Q: The target is an N-acetyltransferase from an Anaerolineae bacterium: MNFDANELEVINNTEAQRFEIHLGDDLAVLEYMNFGSNIAYTHTEVPPAYEGKGVGARLAHAALEYAKEQGLKVNPVCPYVKSYLRRHPEYESIIWGN

The starting binder is this nanobody: DVQLVESGGGLVQAGGSLRVSCAASGRTSGIYEMGWFRQAPGKEREFVAAIIWSSGRTYYADSVKGRFTISRDSAKNTVYLQMNSLKPEDTAVYYCAAIVPIYEDDDDPSFSDLYWGQGTQVTVSS

Predicted complex (target, then binder):
């Protein structure tokens, strides 16, 4: 057990419109679409070998902090991000429609 | 659930105009936003235009500003994209998108679902 999600680099791949974590030859992603003044987080996928190790949470955290930094409201379309937001009420002010 | 049906795609010469429309049906009360995305072969799907349903406020990608106009008919739950001064690089499948919130409980945050149409092909010939 030498995996530490806190050491993972999250890359914003603006060409592919997704946040990425490179896990060797595998890739964890959180996909987005920008609707002008708001950003929709549409899909989260973590390779099965890395499930339950905090990779998805690190992606969600990076995505929500990015929206805060850019002044964007968030549409949490993806079920993972919806669940993350229910557990993290500190982001309530940036949820689109509030 | 919500169904989105695009229409109006086709073949048009460069410099020409085309209007595509998207009718929403099903559980459409409370639509937050509708918009258009496009995808050319071998490229990522990209934002084109959006309209916020309650206010009518519009947003455009830089590549289409001044040429494309998004509008709505709220009585028909329909969004339109008027495309003028078309260029060959506008060739793509155009997808309608809708963001529809879930407000069944007052305790729920304003979470939403994203719906897509099947797309309509726009081809701009030189």
């Amino acid at each position: 057990m030498n995996f530490d999600a806190n050491e993972l680099e999250v890359i914003n791949n603006t060409e592919a419109q997704r946040f990425e974590i490179h896990l060797g030859d595998d890739l964890a992603v959180l996909e987005y679409m920008n609707f002008g003044s708001n950003i929709a987080y549409t899909h989260t996928e973590v390779p099965p070998a890395y499930e339950g190790k905090g990779v998805g949470a690190r992606l969600a955290h990076a995505a929500l902090e990015y929206a805060k930094e850019q002044g964007l409201k968030v549409n949490p379309v993806c079920p993972y991000v919806k669940s993350y937001l229910r557990r993290h009420p500190e982001y309530e002010s940036i949820i689109w429609g509030n | 659930d919500v169904q989105l049906v695009e229409s109006g795609g086709g073949l048009v010469q460069a410099g020409g105009s085309l209007r595509v429309s998207c009718a929403a049906s099903g559980r459409t009360s409370g639509i937050y936003e509708m918009g258009w995305f496009r995808q050319a072969p071998g490229k990522e799907r990209e934002f084109v235009a959006a309209i916020i349903w309650s206010s009518g406020r519009t947003y455009y990608a830089d590549s289409v500003k001044g040429r494309f106009t998004i509008s709505r008919d709220s009585a028909k739950n329909t969004v339109y994209l008027q495309m003028n001064s078309l260029k060959p690089e506008d060739t793509a499948v155009y997808y309608c998108a809708a963001i529809v919130p879930i407000y069944e409980d007052d305790d729920d945050p304003s979470f939403s679902d994203l719906y897509w149409g099947q797309g309509t092909q726009v081809t701009v010939s030189s």

A: Every structure and outcome here is a computer prediction, with nothing measured in a lab.

Q: What does Y32F + D113M do in the first round?

A: It is predicted to be harmful. The binder's Tyr32, in CDR1, rests against target Trp96 and Gly97, while its CDR3 Asp113 forms a salt bridge with target Lys82. The mutations remove a hydroxyl and a charge, but the variant cannot be placed reliably, so the cause is unclear.

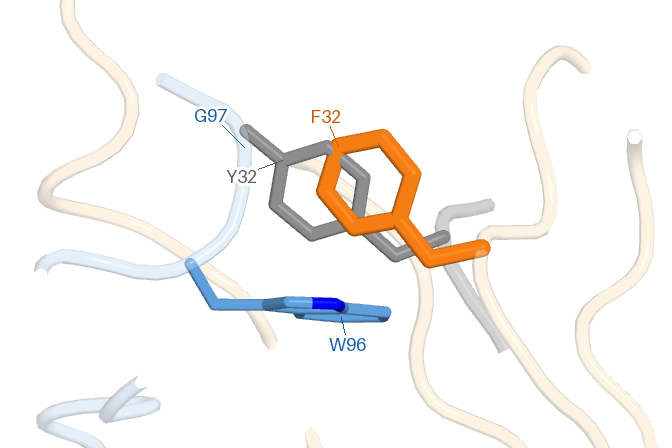
Y32F beside target Trp96 and Gly97, with the old side chain gray, the new one orange and target residues blue. The close-ups each come from a single predicted structure, whose polar contacts are dashed; a bond that most other predictions lack is treated as absent in the text.

Q: What about I99K + D107T, both in CDR3?

A: That comes out far behind in the prediction. Binder Ile99 lies against target Phe35 and Asn75, whereas binder Asp107 has no steady contact. The new arrangement is uncertain, but burying a charged lysine beside an aromatic ring is plausibly costly.

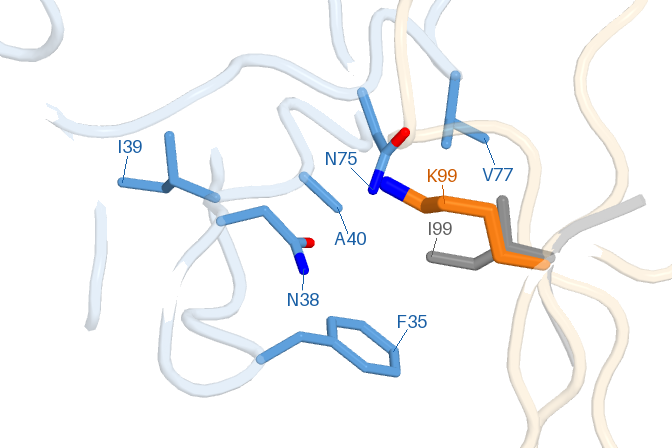
I99K laid onto the earlier pose, near target Phe35 and Asn75.

Q: And Y32D + F111V?

A: The pair is predicted to be harmful, and no dependable pose emerges. Phe111 in CDR3 nestles among target Pro76, Lys82, Leu85, Arg86 and Ile95. Valine probably fills too little of that space, though putting aspartate beside target Trp96 could also matter.

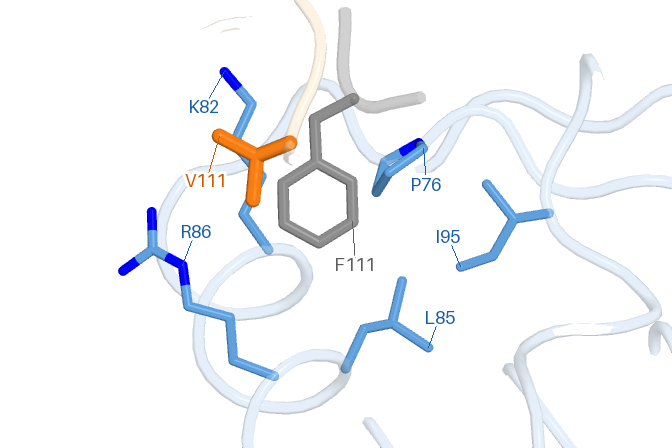
F111V among target Pro76, Lys82, Leu85, Arg86 and Ile95.

Q: How does Y32R + E33W fare?

A: It comes out far behind. Glu33 in CDR1 hydrogen-bonds to target Asn38 and, like binder Tyr32, touches target Trp96. Tryptophan cannot accept hydrogen bonds as glutamate does, and arginine adds positive charge. Either might hurt, but the new contacts are unresolved.

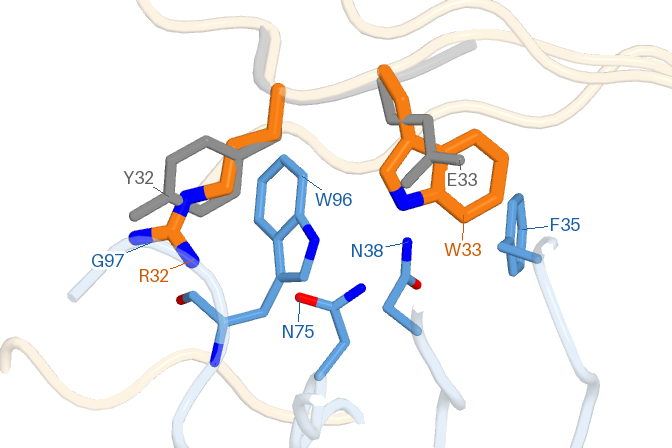
Y32R + E33W laid onto the earlier pose, near target Asn38 and Trp96.

Q: What happens with Y32I + I52L?

A: This is predicted to be harmless, with no gain, so the start remains the running best. Binder Ile32 keeps the contact with target Trp96 but drops Gly97, and Leu52 in CDR2 meets the same tryptophan as isoleucine does. That ring apparently tolerates different nonpolar partners.

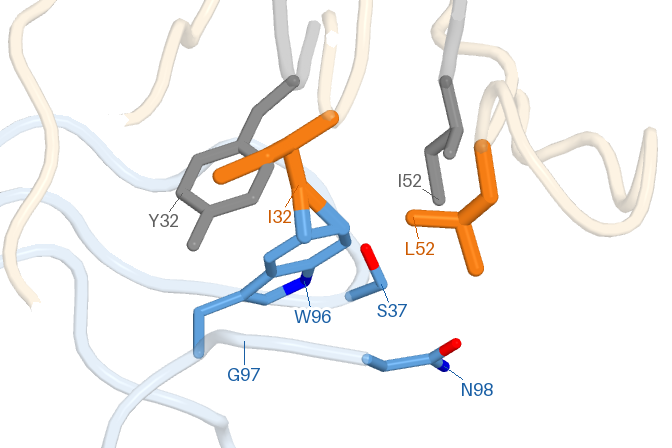
Y32I + I52L around target Trp96 and Gly97.

Q: And Y59L + S112L?

A: It comes out behind in the prediction. Tyr59 in CDR2 leans on target Ser37, and Ser112 in CDR3 just grazes target Asn75, Pro76, Val77 and Lys82. Losing the ring or crowding the serine's site could be responsible; without a trustworthy pose, both are guesses.

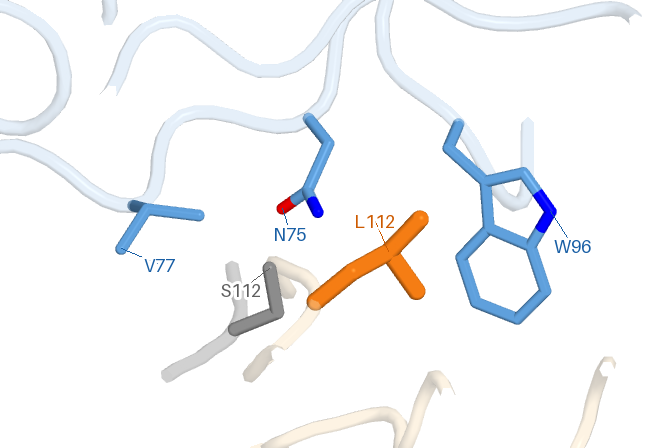
S112L near target Asn75, Val77 and Trp96.

Q: What does A50E + L114Y bring?

A: It is predicted to be very harmful, leaving the binder's placement uncertain. Ala50 in CDR2 brushes target Phe35, and Leu114 in CDR3 sits against target Phe35 and Val77. A charge and a larger ring may both fit this hydrophobic patch poorly.

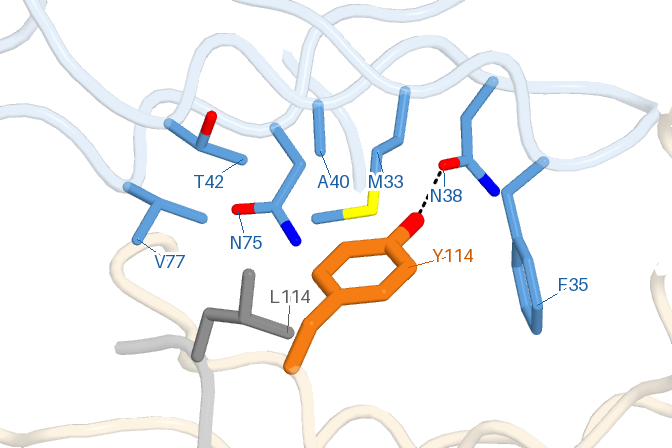
L114Y near target Met33, Phe35 and Val77.

Q: How about I52V + D108P?

A: This one comes out behind, with no settled pose. Binder Ile52 touches target Trp96, while Asp108 in CDR3 has no consistent partner. Valine may be too short to reach the ring, or proline may restrict the loop unfavorably.

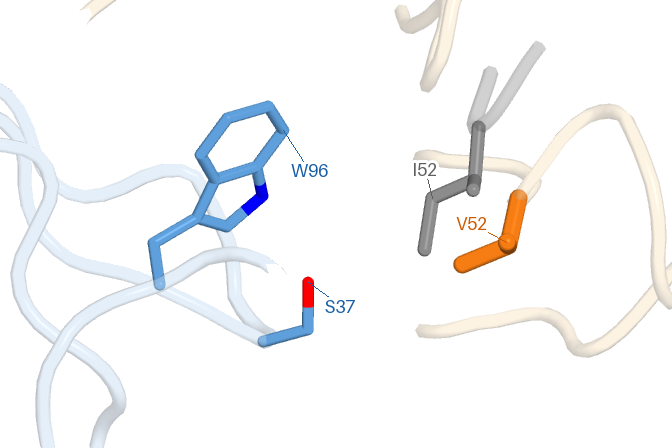
I52V beside target Ser37 and Trp96.

Q: What if two earlier mutations are paired, as E33W + L114Y?

A: The combination is predicted to be very harmful. It alters both binder Glu33, bonded to target Asn38, and binder Leu114, next to target Phe35 and Val77. No reliable new contacts are available, and since neither mutation appears alone, their effects cannot be separated.

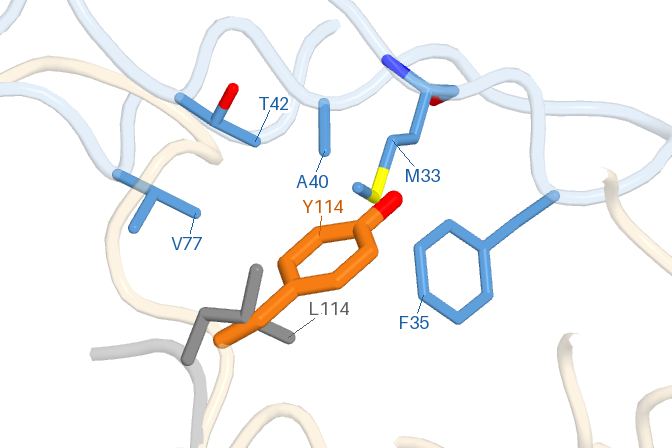
L114Y laid onto the earlier pose, near target Phe35 and Val77.

Q: And Y103L + F111L, in CDR3?

A: In the prediction it comes out behind. Binder Tyr103 makes no lasting contact, so suspicion falls on replacing Phe111, which lies between target Pro76 and the helix bearing Lys82, Leu85 and Arg86. The pose is doubtful, but hydrophobicity alone may not suffice there.

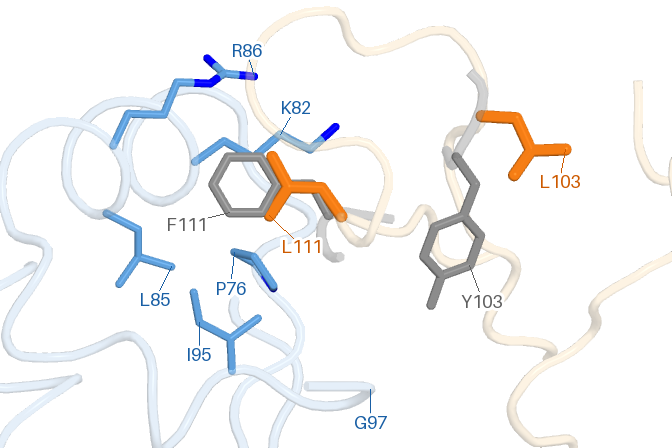
Y103L + F111L with target Pro76, Lys82, Leu85 and Arg86.

Q: What comes of G30S + D113E?

A: It is predicted to be harmless, about level with the running best, and is not kept. Position 30 in CDR1 has no steady contact either way. Binder Glu113 loses the salt bridge to target Lys82, and binder Ile52 slips off target Trp96, suggesting that neither contact is essential.

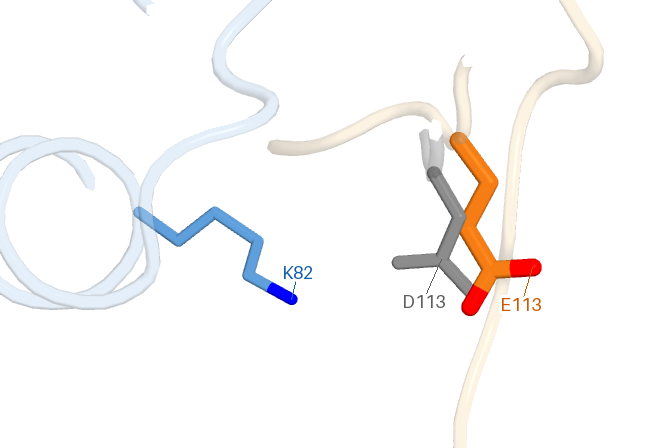
D113E beside target Lys82.

Q: How does I99L + I102T do?

A: It comes out ahead in the prediction and becomes the running best. In CDR3, Leu99 keeps isoleucine's contacts with target Phe35 and Asn75. Binder Thr102 hydrogen-bonds to target Lys82, where isoleucine has no stable contact. Binder Ser112 also settles against target Asn75 and forms a backbone-to-backbone hydrogen bond with Pro76. The loop seems better seated, though either mutation could be responsible.

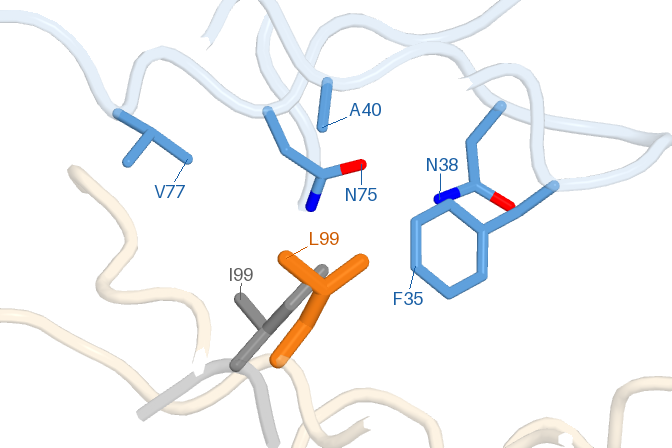
I99L near target Phe35, Asn75 and Val77.

Q: From there, what does Y32N + L114F do?

A: It is predicted to be very harmful. Binder Tyr32 covers target Trp96, and binder Leu114 meets target Phe35 and Val77. Asparagine offers less nonpolar surface, and phenylalanine, like tyrosine, may be too bulky at 114. There is no convincing pose to confirm either idea.

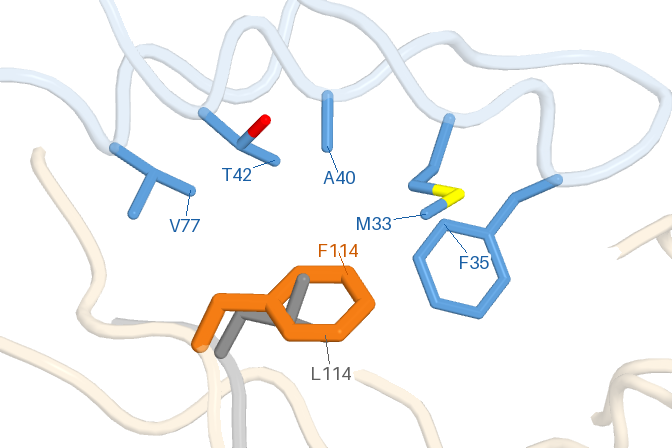
L114F near target Met33, Phe35 and Val77.

Q: And Y32F + S110G?

A: This pair is predicted to be very helpful and is carried forward. Binder Phe32 keeps tyrosine's contact with target Trp96. In CDR3, Ser110 gives up a hydrogen bond to target Asn98, and its replacement only skims target Asn75, Pro76, Ile95 and Trp96. Binder Ser112 also loses its packing against target Asn75. These contacts do not explain the gain; glycine may allow a better loop shape, but its effect is not isolated.

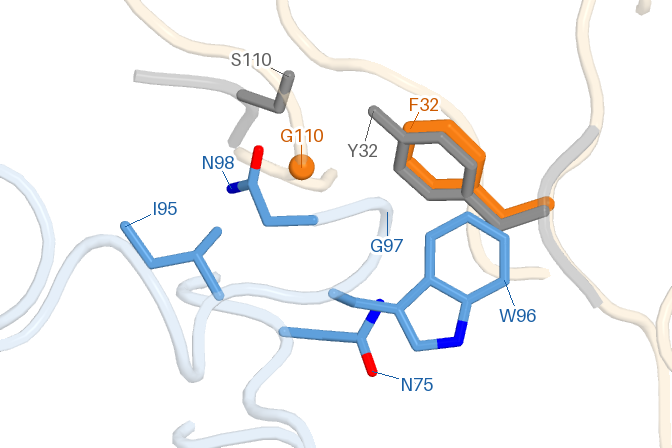
Y32F + S110G near target Asn75, Trp96 and Asn98.

Q: What about F32W + S112G?

A: It comes out far behind the new running best. Binder Trp32 still touches target Trp96. Binder Ser112 hydrogen-bonds to target Asn75 and has backbone hydrogen bonds with Pro76 and Lys82, but glycine retains only the Pro76 bond. That loss is a likely cause, despite a new contact between binder Tyr59 and target Gly36, although the larger ring may contribute.

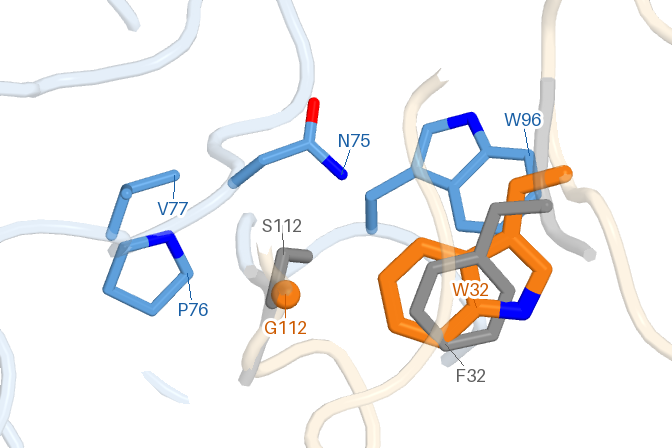
F32W + S112G with target Asn75, Pro76 and Trp96.

Q: How does G110R + F111L turn out?

A: It is predicted to be very harmful. Binder Arg110 reaches further than glycine, touching target Glu92, Ile95 and Asn98 and forming a salt bridge with that glutamate. However, binder Leu111 keeps only target Pro76 and Lys82, losing Leu85 and Arg86. Binder Asp108's salt bridge to target Arg86 also goes, as does binder Ser112's backbone bond to target Pro76. The added contacts apparently cannot offset a disturbed loop.

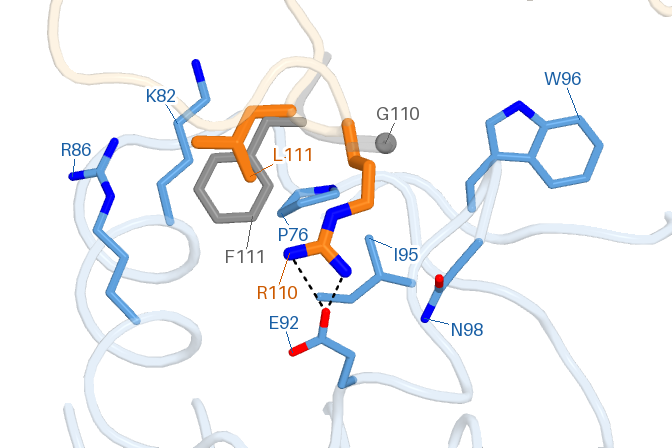
G110R + F111L among target Pro76, Lys82, Arg86 and Glu92.

Q: And I52F + Y59Q, in CDR2?

A: The variant comes out far behind. Binder Phe52 keeps target Trp96 and adds Asn38, but binder Gln59 trades tyrosine's packing against target Ser37 for glancing contacts. The binder's Phe47 and Ala97 also lose target Gly36 and Phe35, respectively, hinting that this face fits less snugly.

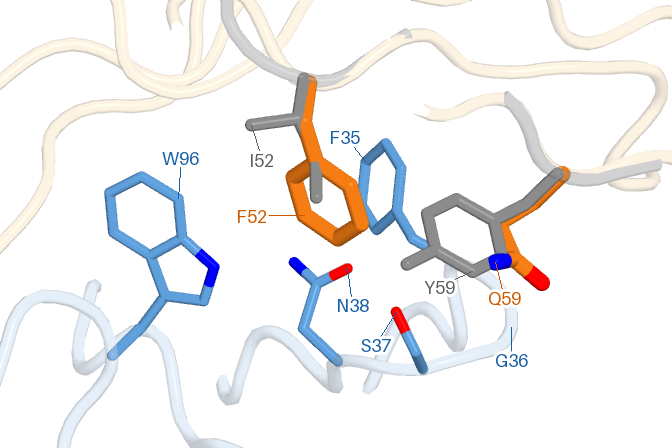
I52F + Y59Q near target Ser37, Asn38 and Trp96.

Q: What does F111Y + L114I do?

A: It is predicted to be very harmful. Binder Tyr111 hydrogen-bonds to the backbone of target Lys82 and touches Ile95, but loses Leu85 and Arg86. Binder Ile114 meets target Phe35 instead of Val77. The binder's Glu44 and Tyr59 gain contacts with target Ala16 and Gly36, respectively, yet precise CDR3 fit seems to matter more.

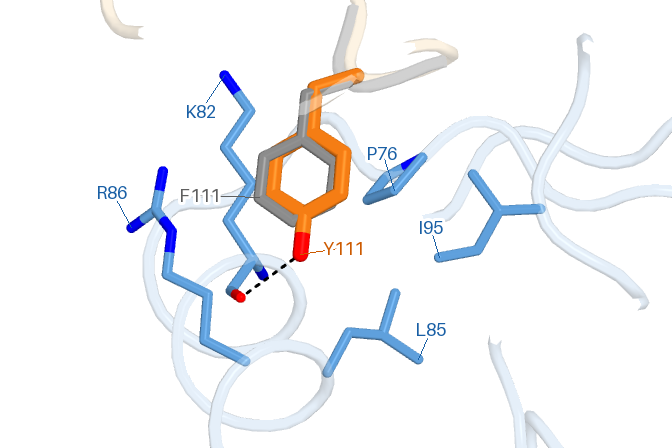
F111Y among target Pro76, Lys82, Leu85, Arg86 and Ile95.

Q: Which design is best overall?

A: The one carrying Y32F + I99L + I102T + S110G, which comes out far ahead of the start and has a confidently predicted interface: DVQLVESGGGLVQAGGSLRVSCAASGRTSGIFEMGWFRQAPGKEREFVAAIIWSSGRTYYADSVKGRFTISRDSAKNTVYLQMNSLKPEDTAVYYCAALVPTYEDDDDPGFSDLYWGQGTQVTVSS

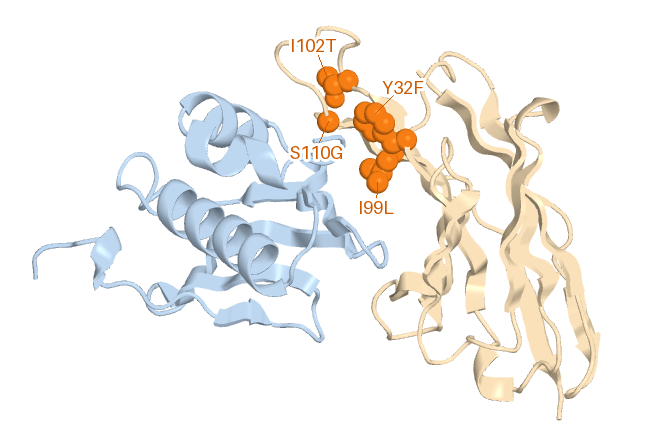
The final complex, with the target pale blue, the binder pale orange and side chains that differ from the start as orange spheres.

Q: So what does this target want from a binder?

A: The predictions favor well-fitted nonpolar side chains. Binder Phe37, Phe47, Ala97 and Leu99 surround target Phe35, binder Trp116 covers target Met33, and binder Leu114 meets target Val77. Binder Phe32 and Ile52 flank target Trp96, with some tolerance for similar residues, while binder Phe111 fills the space between target Pro76 and the helix.

Around these, they favor polar partners: binder Glu33 for target Asn38, a small Ser112 for target Asn75 and Pro76, Thr102 for target Lys82, and Asp108 for target Arg86. Glycine appears to suit binder position 110, and the Asp113 salt bridge looks dispensable.

Because the mutations come in pairs, the warnings are tentative. The predictions disfavor replacing binder Phe111 or Ser112, putting aromatic rings at binder positions 33 or 114, and placing charges at 50 or 99, beside target Phe35.